# Mutating a minibinder against a DjlA domain protein

The target was a co-chaperone DjlA N-terminal domain-containing protein from Pseudomonadota. Its largely helical binding site combined nonpolar side chains with acidic residues in helices and loops.

Target sequence: MDRLPAPQAEQHSHAILRAVIGAAKADGHVDDRERELIDGEIAKLTNDVAMQQWFDRELNKPLDPSEIASAASTPEMAAEMYLASVLIVDEESFMERSYLQELASQLKLDPALKAELEKEVRQAV

Starting 77-residue minibinder: DDIEEARSRFYRDMLEDVAEYKREMKKIIAEIAEDNDEDEDEVDELRREINLDLMIMVIKRIFIMMKKLEEMEEEEQ

Predicted complex (target, then binder):
Amino acid sequence: MDRLPAPQAEQHSHAILRAVIGAAKADGHVDDRERELIDGEIAKLTNDVAMQQWFDRELNKPLDPSEIASAASTPEMAAEMYLASVLIVDEESFMERSYLQELASQLKLDPALKAELEKEVRQAV
Amino acid sequence: DDIEEARSRFYRDMLEDVAEYKREMKKIIAEIAEDNDEDEDEVDELRREINLDLMIMVIKRIFIMMKKLEEMEEEEQ
Repeated sequence: MDRLPAPQAEQHSHAILRAVIGAAKADGHVDDRERELIDGEIAKLTNDVAMQQWFDRELNKPLDPSEIASAASTPEMAAEMYLASVLIVDEESFMERSYLQELASQLKLDPALKAELEKEVRQAV
Repeated sequence: DDIEEARSRFYRDMLEDVAEYKREMKKIIAEIAEDNDEDEDEVDELRREINLDLMIMVIKRIFIMMKKLEEMEEEEQ
């Protein structure tokens, strides 16, 4: 059943962070000013250099929905990742909608669940 | 268990706060967009600032949760 005990909460948190960063990149860019601001906020949150480098790497890597989806270890985590992504994405452009559709496919979300999560965000915003 | 419940509660609370912020910001964007002469670049920049704020808000909340959950796991030993 289990791998060596890595905290499930930490795995879920990293997966959510990847999803949020990916959603923020969905319109094609995080510019240098935005990157500097995020790096500054991370430096306030932690002195852990490995974590700071992890974030910098995630911000700089190409957007890849398949790679992001691979972080989902359970159907519940996949749903949480998608819900956060839909909440962050502005959905103003075809590119953003296409990103969400590809992410949902890679997460293997049941279509009914996908629709319910999208409805939940629409009703909350 | 207690750790998973804490994570789930934190996650839901975070999403509710983000949704509320986004709801309020949509009202502001709608008011600005209704001005007949507003610059589309100005509205787009506001949307980018809102998205940046949302990302930073989520990152901060998740870091705090990660630290708290790590402390809970250490206490179980």

The binder met the site with two helices. Below, target residues are labelled as such, and all others belong to the binder. All structures and binding outcomes were computed and would need checking by experiment.

## 1. Candidate R23W/F63Q

On helix 1, R23 hydrogen-bonded to the backbone of target A124 and touched target V125. On helix 2, F63 lay against target L45, T46, M51 and F55. Relative to the starting design, R23W/F63Q was predicted to harm binding and was dropped. W23 lost the hydrogen bond, and Q63 only grazed its patch. Replacing a well-packed ring with a polar amide plausibly contributed.

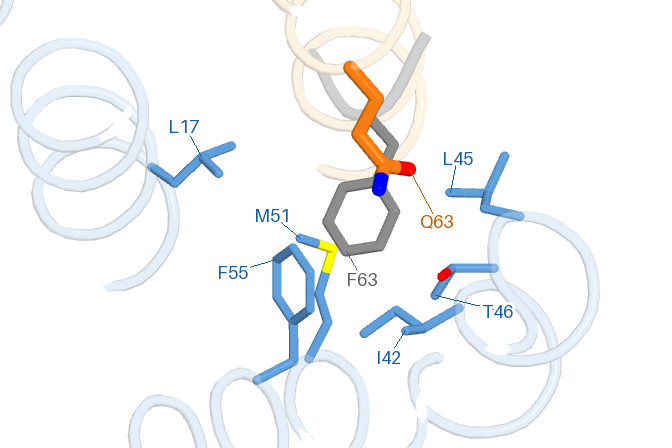
F63Q beside target L45, T46, M51 and F55, with the old side chain gray, the new one orange and target residues blue. The close-ups each come from a single predicted structure, whose polar contacts are dashed; the text counts only contacts that most of the models share.

## 2. Candidate M65I/E71A

On helix 2, M65 brushed target S13, while E71 had no lasting partner. Judged against the running best, the variant's modelled hold was neither firmer nor looser, and it was set aside. Neither replacement engaged the target, suggesting peripheral positions.

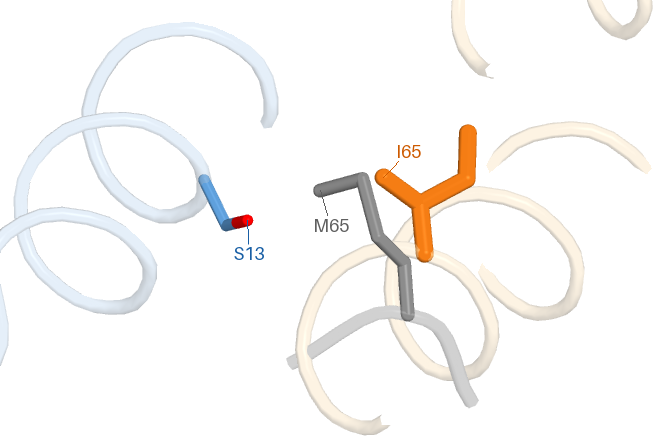
M65I with target S13.

## 3. Candidate R48D/I59W

On helix 2, R48 formed salt bridges with target D31 and E34 and hydrogen-bonded to target H29. I59 touched target L17 and F55. Modelling R48D/I59W suggested poorer binding, so it was dropped. D48 lost those bonds and approached the like-charged target D27, while W59 added target I42. Charge repulsion, tryptophan's bulk or both could have been responsible.

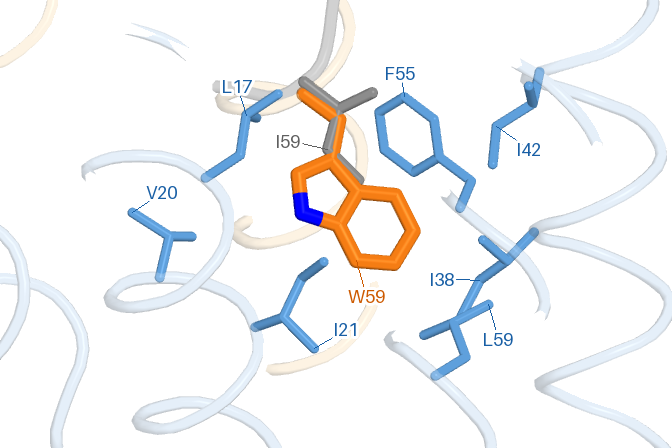
I59W among target L17, V20, I42 and F55.

## 4. Candidate R23Q/I62Y

R23 bonded to target A124, and I62 on helix 2 rested on target S13, I16 and L17. Compared with the running best, this variant showed a predicted loss of affinity and was discarded. Q23 lost the backbone bond. Y62 left target I16, reaching target F55 and hydrogen-bonding to target H14. The larger ring may have fitted less well, though its effect was not isolated.

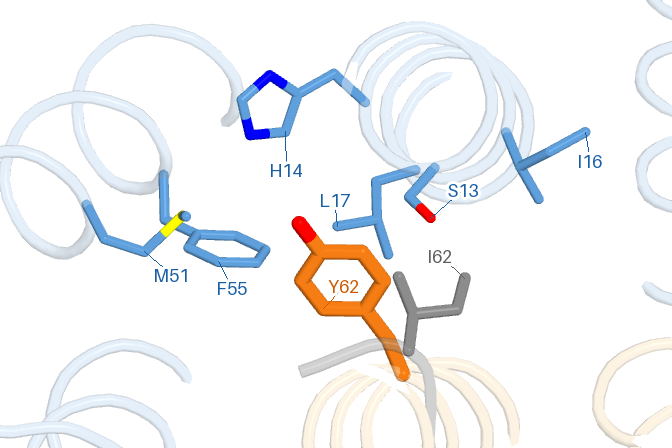
I62Y near target S13, H14, I16, L17 and F55.

## 5. Candidate R7K/K60Y

R7 on helix 1 bonded to target H12 and E80. K60 on helix 2 paired with target E41 and touched target L45. With R7K/K60Y, predicted binding held steady, and the running best stayed. Both salt bridges disappeared, while Y60 retained target L45. The bridges were perhaps dispensable, or offset by new contacts elsewhere.

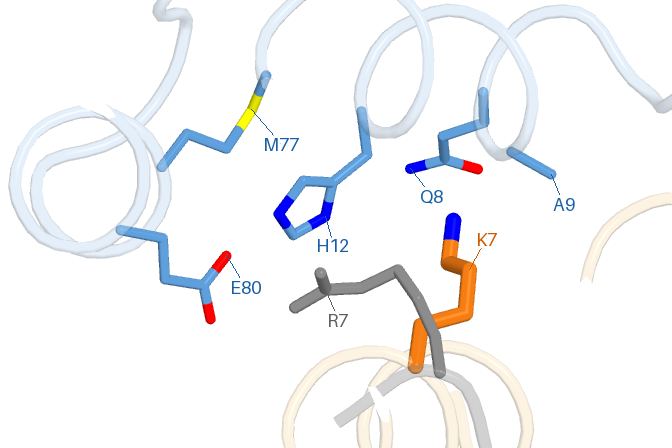
R7K near target A9, H12 and E80.

## 6. Candidate A19V

A19 on helix 1 sat against target A124. A19V was predicted to be detrimental to binding and was not kept. Valine added target V125, while the distant R48 lost its packing against target H29. These contacts did not clearly explain the decline.

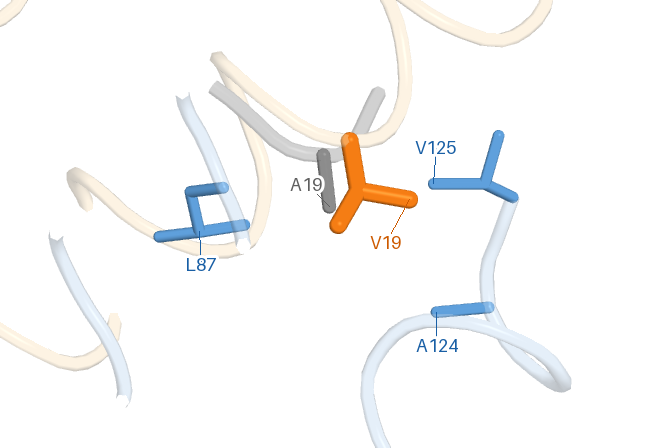
A19V beside target L87, A124 and V125.

## 7. Candidate R48Q

R48 engaged target H29, D31 and E34. The R48Q variant's computed hold matched that of the running best, which remained. Glutamine merely skimmed target E34, so the salt bridges appeared dispensable. Their loss alone therefore probably did not explain candidate 3.

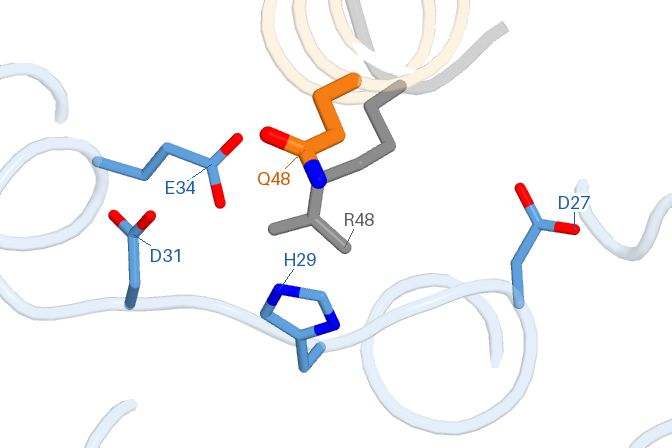
R48Q with target D27, H29, D31 and E34.

## 8. Candidate Y11F

Y11 on helix 1 lay against target I16 and E80, hydrogen-bonding to the latter's backbone. Modelling Y11F suggested better binding, making it the running best. Phenylalanine lost the bond, kept both packing partners and added target A84. Burying a hydroxyl means stripping away water, a cost the bond may not have repaid in this design.

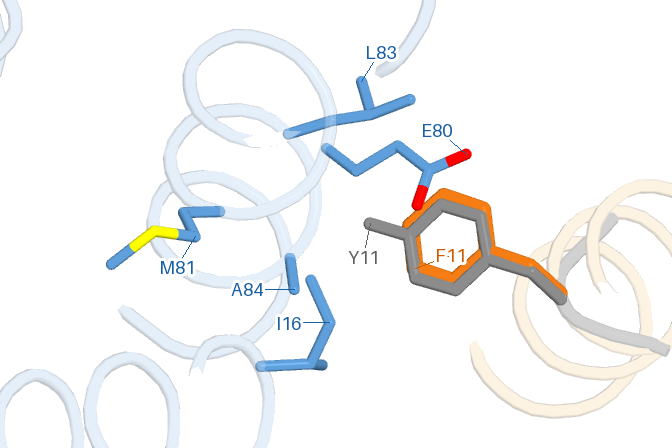
Y11F beside target I16, E80 and A84.

## 9. Candidate M55I/V58I

On helix 2, M55 touched target V20, A24 and I38, and V58 touched target V20. Compared with the running best, M55I/V58I showed a predicted gain in affinity and was carried forward. I55 retained only target A24, while I58 added target I88. Isoleucine is less flexible than methionine and larger than valine, so either mutation might have improved the nonpolar fit.

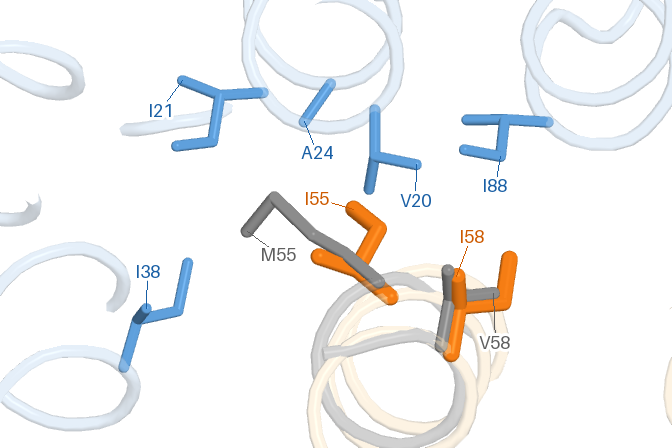
M55I/V58I among target V20, A24, I38 and I88.

## 10. Candidate F11V

F11 now contacted target I16, E80 and L83. With F11V, computed binding was about the same, and phenylalanine stayed. Valine kept only target E80, but E4 and S8 gained hydrogen bonds to target H12 and E80, respectively, possibly compensating.

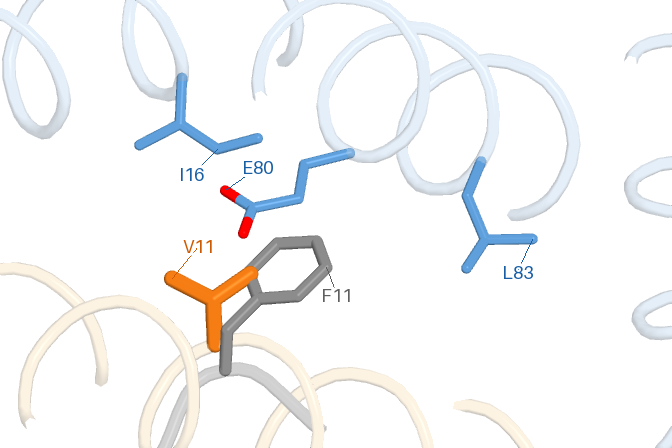
F11V with target I16, E80 and L83.

## 11. Candidate N51L/F63M

N51 on helix 2 hydrogen-bonded to target D27, and F63 covered the patch around target L45. N51L/F63M was predicted to be neutral for binding and was not adopted. L51 leaned on target D27 and H29, while M63 retained target L45, T46 and F55. Methionine apparently preserved nonpolar coverage that glutamine had not.

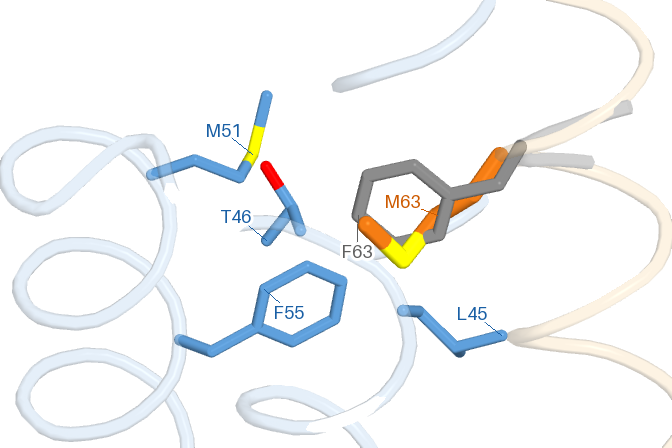
F63M against target L45, T46, M51 and F55.

## 12. Candidate A19M/E74D

A19 touched target A124, while E74 on helix 2 made no persistent contact. The variant's modelled grip was neither tighter nor looser, leaving the running best in place. D74 stayed unengaged, and M19 added target V125, as valine had. Valine's earlier penalty might thus have reflected its branching or weaker helix preference more than its size.

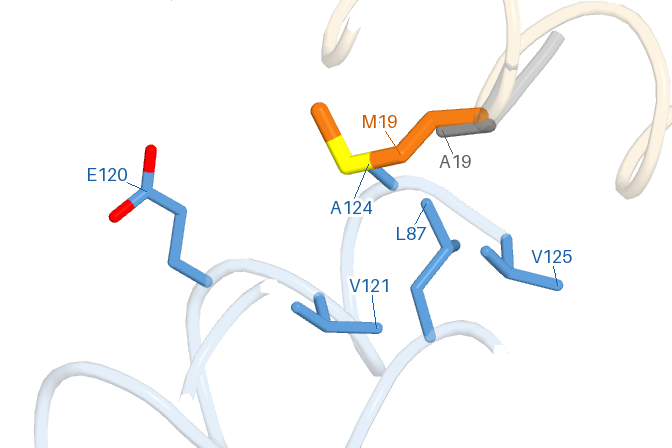
A19M near target L87, A124 and V125.

## 13. Candidate R12M/I56E

R12 on helix 1 formed a salt bridge with target E120, and I56 on helix 2 touched target E41. Calculations on R12M/I56E suggested unchanged binding, and neither mutation was kept. M12 lost contact, and E56 lay against target E41 despite their like charges. The contacts did not explain this tolerance.

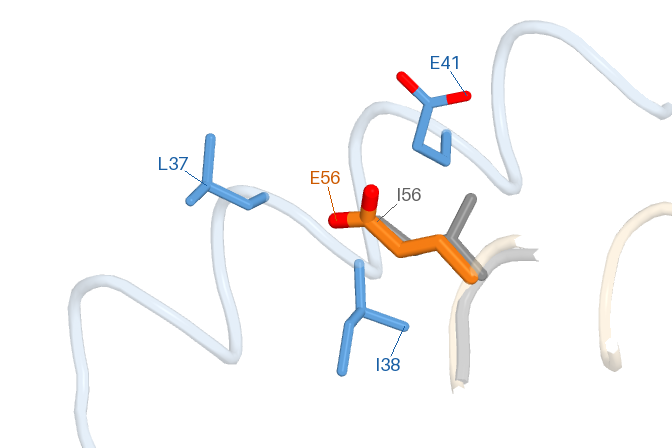
I56E beside target L37, I38 and E41.

## 14. Candidate N51K/I56L

N51 bonded to target D27, and I56 rested on target E41. Against the running best, N51K/I56L showed a computed gain in affinity and took its place. K51 formed salt bridges with target D27 and E96, hydrogen-bonded to the backbone of target A23, and lay along target A24 and I88. L56 added target I38. Lysine's nonpolar stem and charged tip seemed suited to this mixed surface, although leucine may have contributed too.

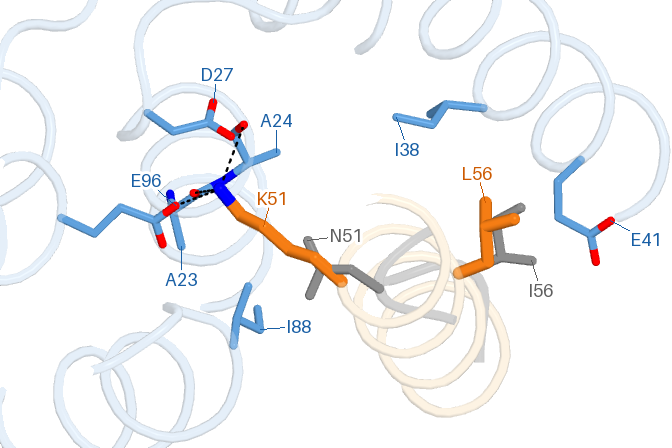
N51K/I56L with target A23, A24, D27, I38, E41, I88 and E96.

## 15. Candidate L15P/I59V

L15 on helix 1 touched target L83, and I59 nestled among target V20, I42 and F55. With L15P/I59V, predicted binding weakened sharply, and the pair was discarded. P15 touched target L83 and L87, but A19, K22 and R23 lost contacts with the target's C-terminus. V59 kept only target F55. Proline, lacking a backbone amide hydrogen, may have distorted helix 1 while valine underfilled its patch.

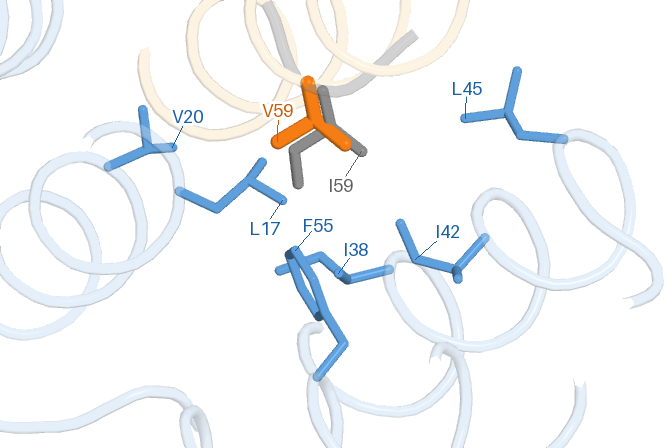
I59V among target V20, I42 and F55.

## 16. Candidate F11H

F11 lay against target I16 and E80. Relative to the running best, F11H was predicted to impair binding and was dropped. Histidine shifted to target L83 and hydrogen-bonded to target E120, while L15 lost target L83. The polar ring apparently abandoned useful packing on target E80, which tyrosine, phenylalanine and valine had all maintained.

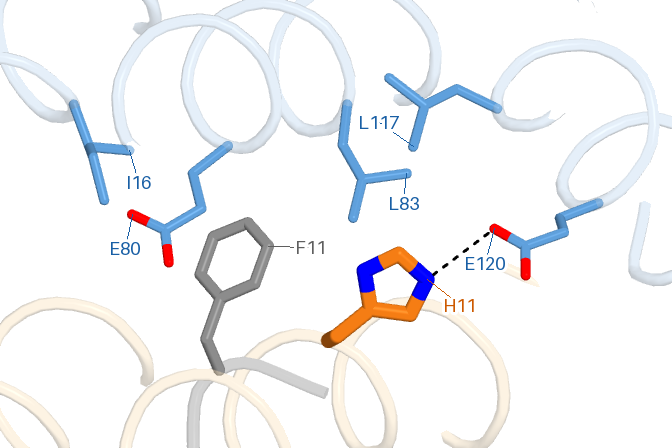
F11H near target I16, E80, L83 and E120.

## 17. Candidate F11Y/K60E

F11 contacted target I16 and E80, and K60 touched target L45. The variant's predicted hold resembled that of the running best, which was retained. Y11 restored the backbone bond to target E80, and E60 kept target L45 while nearing the acidic target E41. Phenylalanine's earlier advantage was either masked or dependent on the surrounding design.

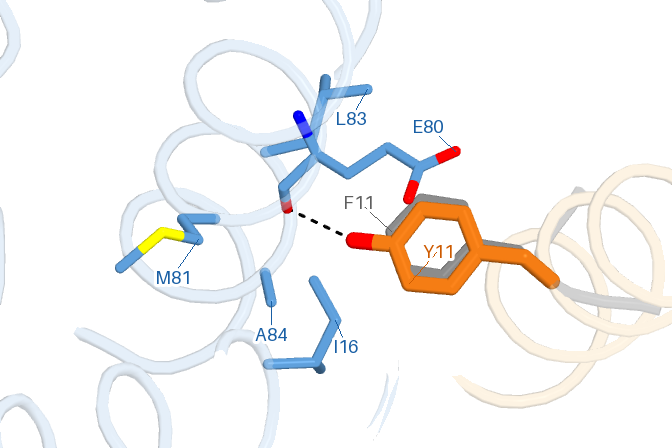
F11Y beside target I16, E80 and A84.

## 18. Candidate K60E

K60, resting on target L45, was mutated alone. Modelling K60E suggested unchanged binding, so lysine stayed. Glutamate again touched target L45, close to target E41. Charge here seemed unimportant, implying that F11Y had also been roughly neutral in this background.

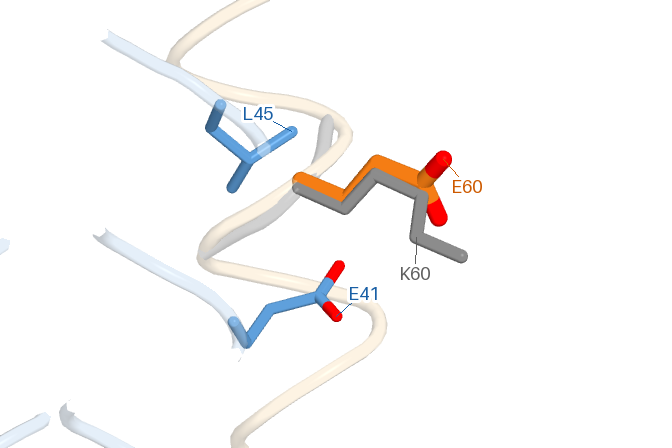
K60E with target E41 and L45.

## 19. Candidate S8H/R23K

S8 on helix 1 grazed target E76 and E80, while R23 engaged target A124 and V125. With S8H/R23K, predicted binding held steady, and the pair was not adopted. H8 remained marginal, and K23 kept target V125 without the backbone bond. Losing that bond was therefore probably insufficient to explain candidates 1 and 4.

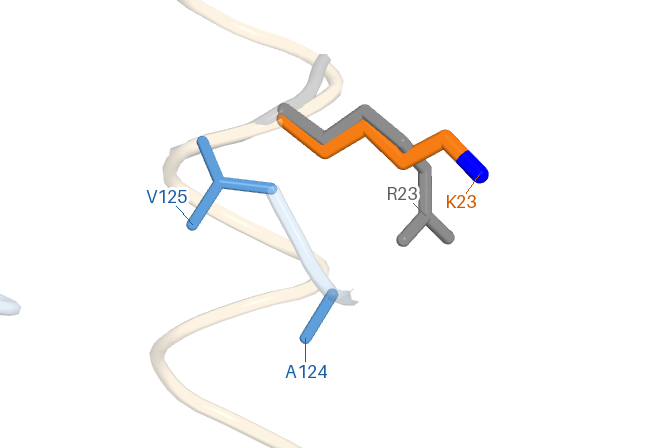
R23K beside target A124 and V125.

## The best design and what the target favored

Candidate 14 was the overall best, carrying Y11F/N51K/M55I/I56L/V58I. It was predicted to bind far better than the starting design, with a confidently modelled interface.

Final sequence: DDIEEARSRFFRDMLEDVAEYKREMKKIIAEIAEDNDEDEDEVDELRREIKLDLILMIIKRIFIMMKKLEEMEEEEQ

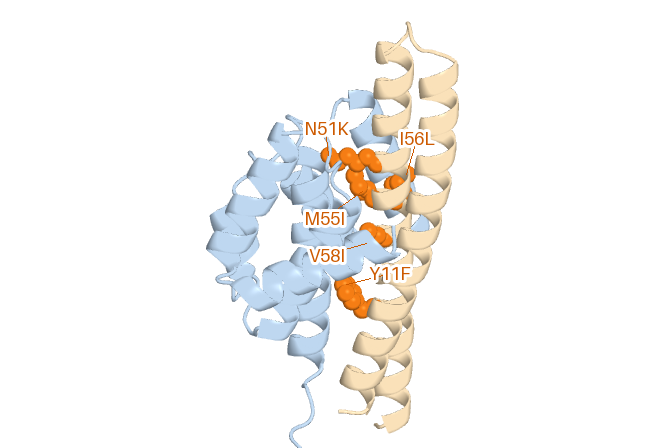
The final complex, with the target pale blue, the binder pale orange and side chains differing from the start as orange spheres.

The predictions favored a nonpolar face on helix 2: L52, I55, L56, I58, I59 and I62, with phenylalanine or methionine at 63. Beside it, they favored lysine at 51, introduced together with L56 and reaching target D27 and E96. On helix 1, F11, L15, V18 and A19 supplied packing, and position 11 tolerated valine or tyrosine in later designs. The salt bridges at 7, 12, 48 and 60 appeared replaceable.

The predictions disfavored histidine at 11 and valine at 19. Proline at 15, aspartate at 48, tryptophan or valine at 59, tyrosine at 62, glutamine at 63, and tryptophan or glutamine at 23 also looked risky, although each was tested only alongside another mutation.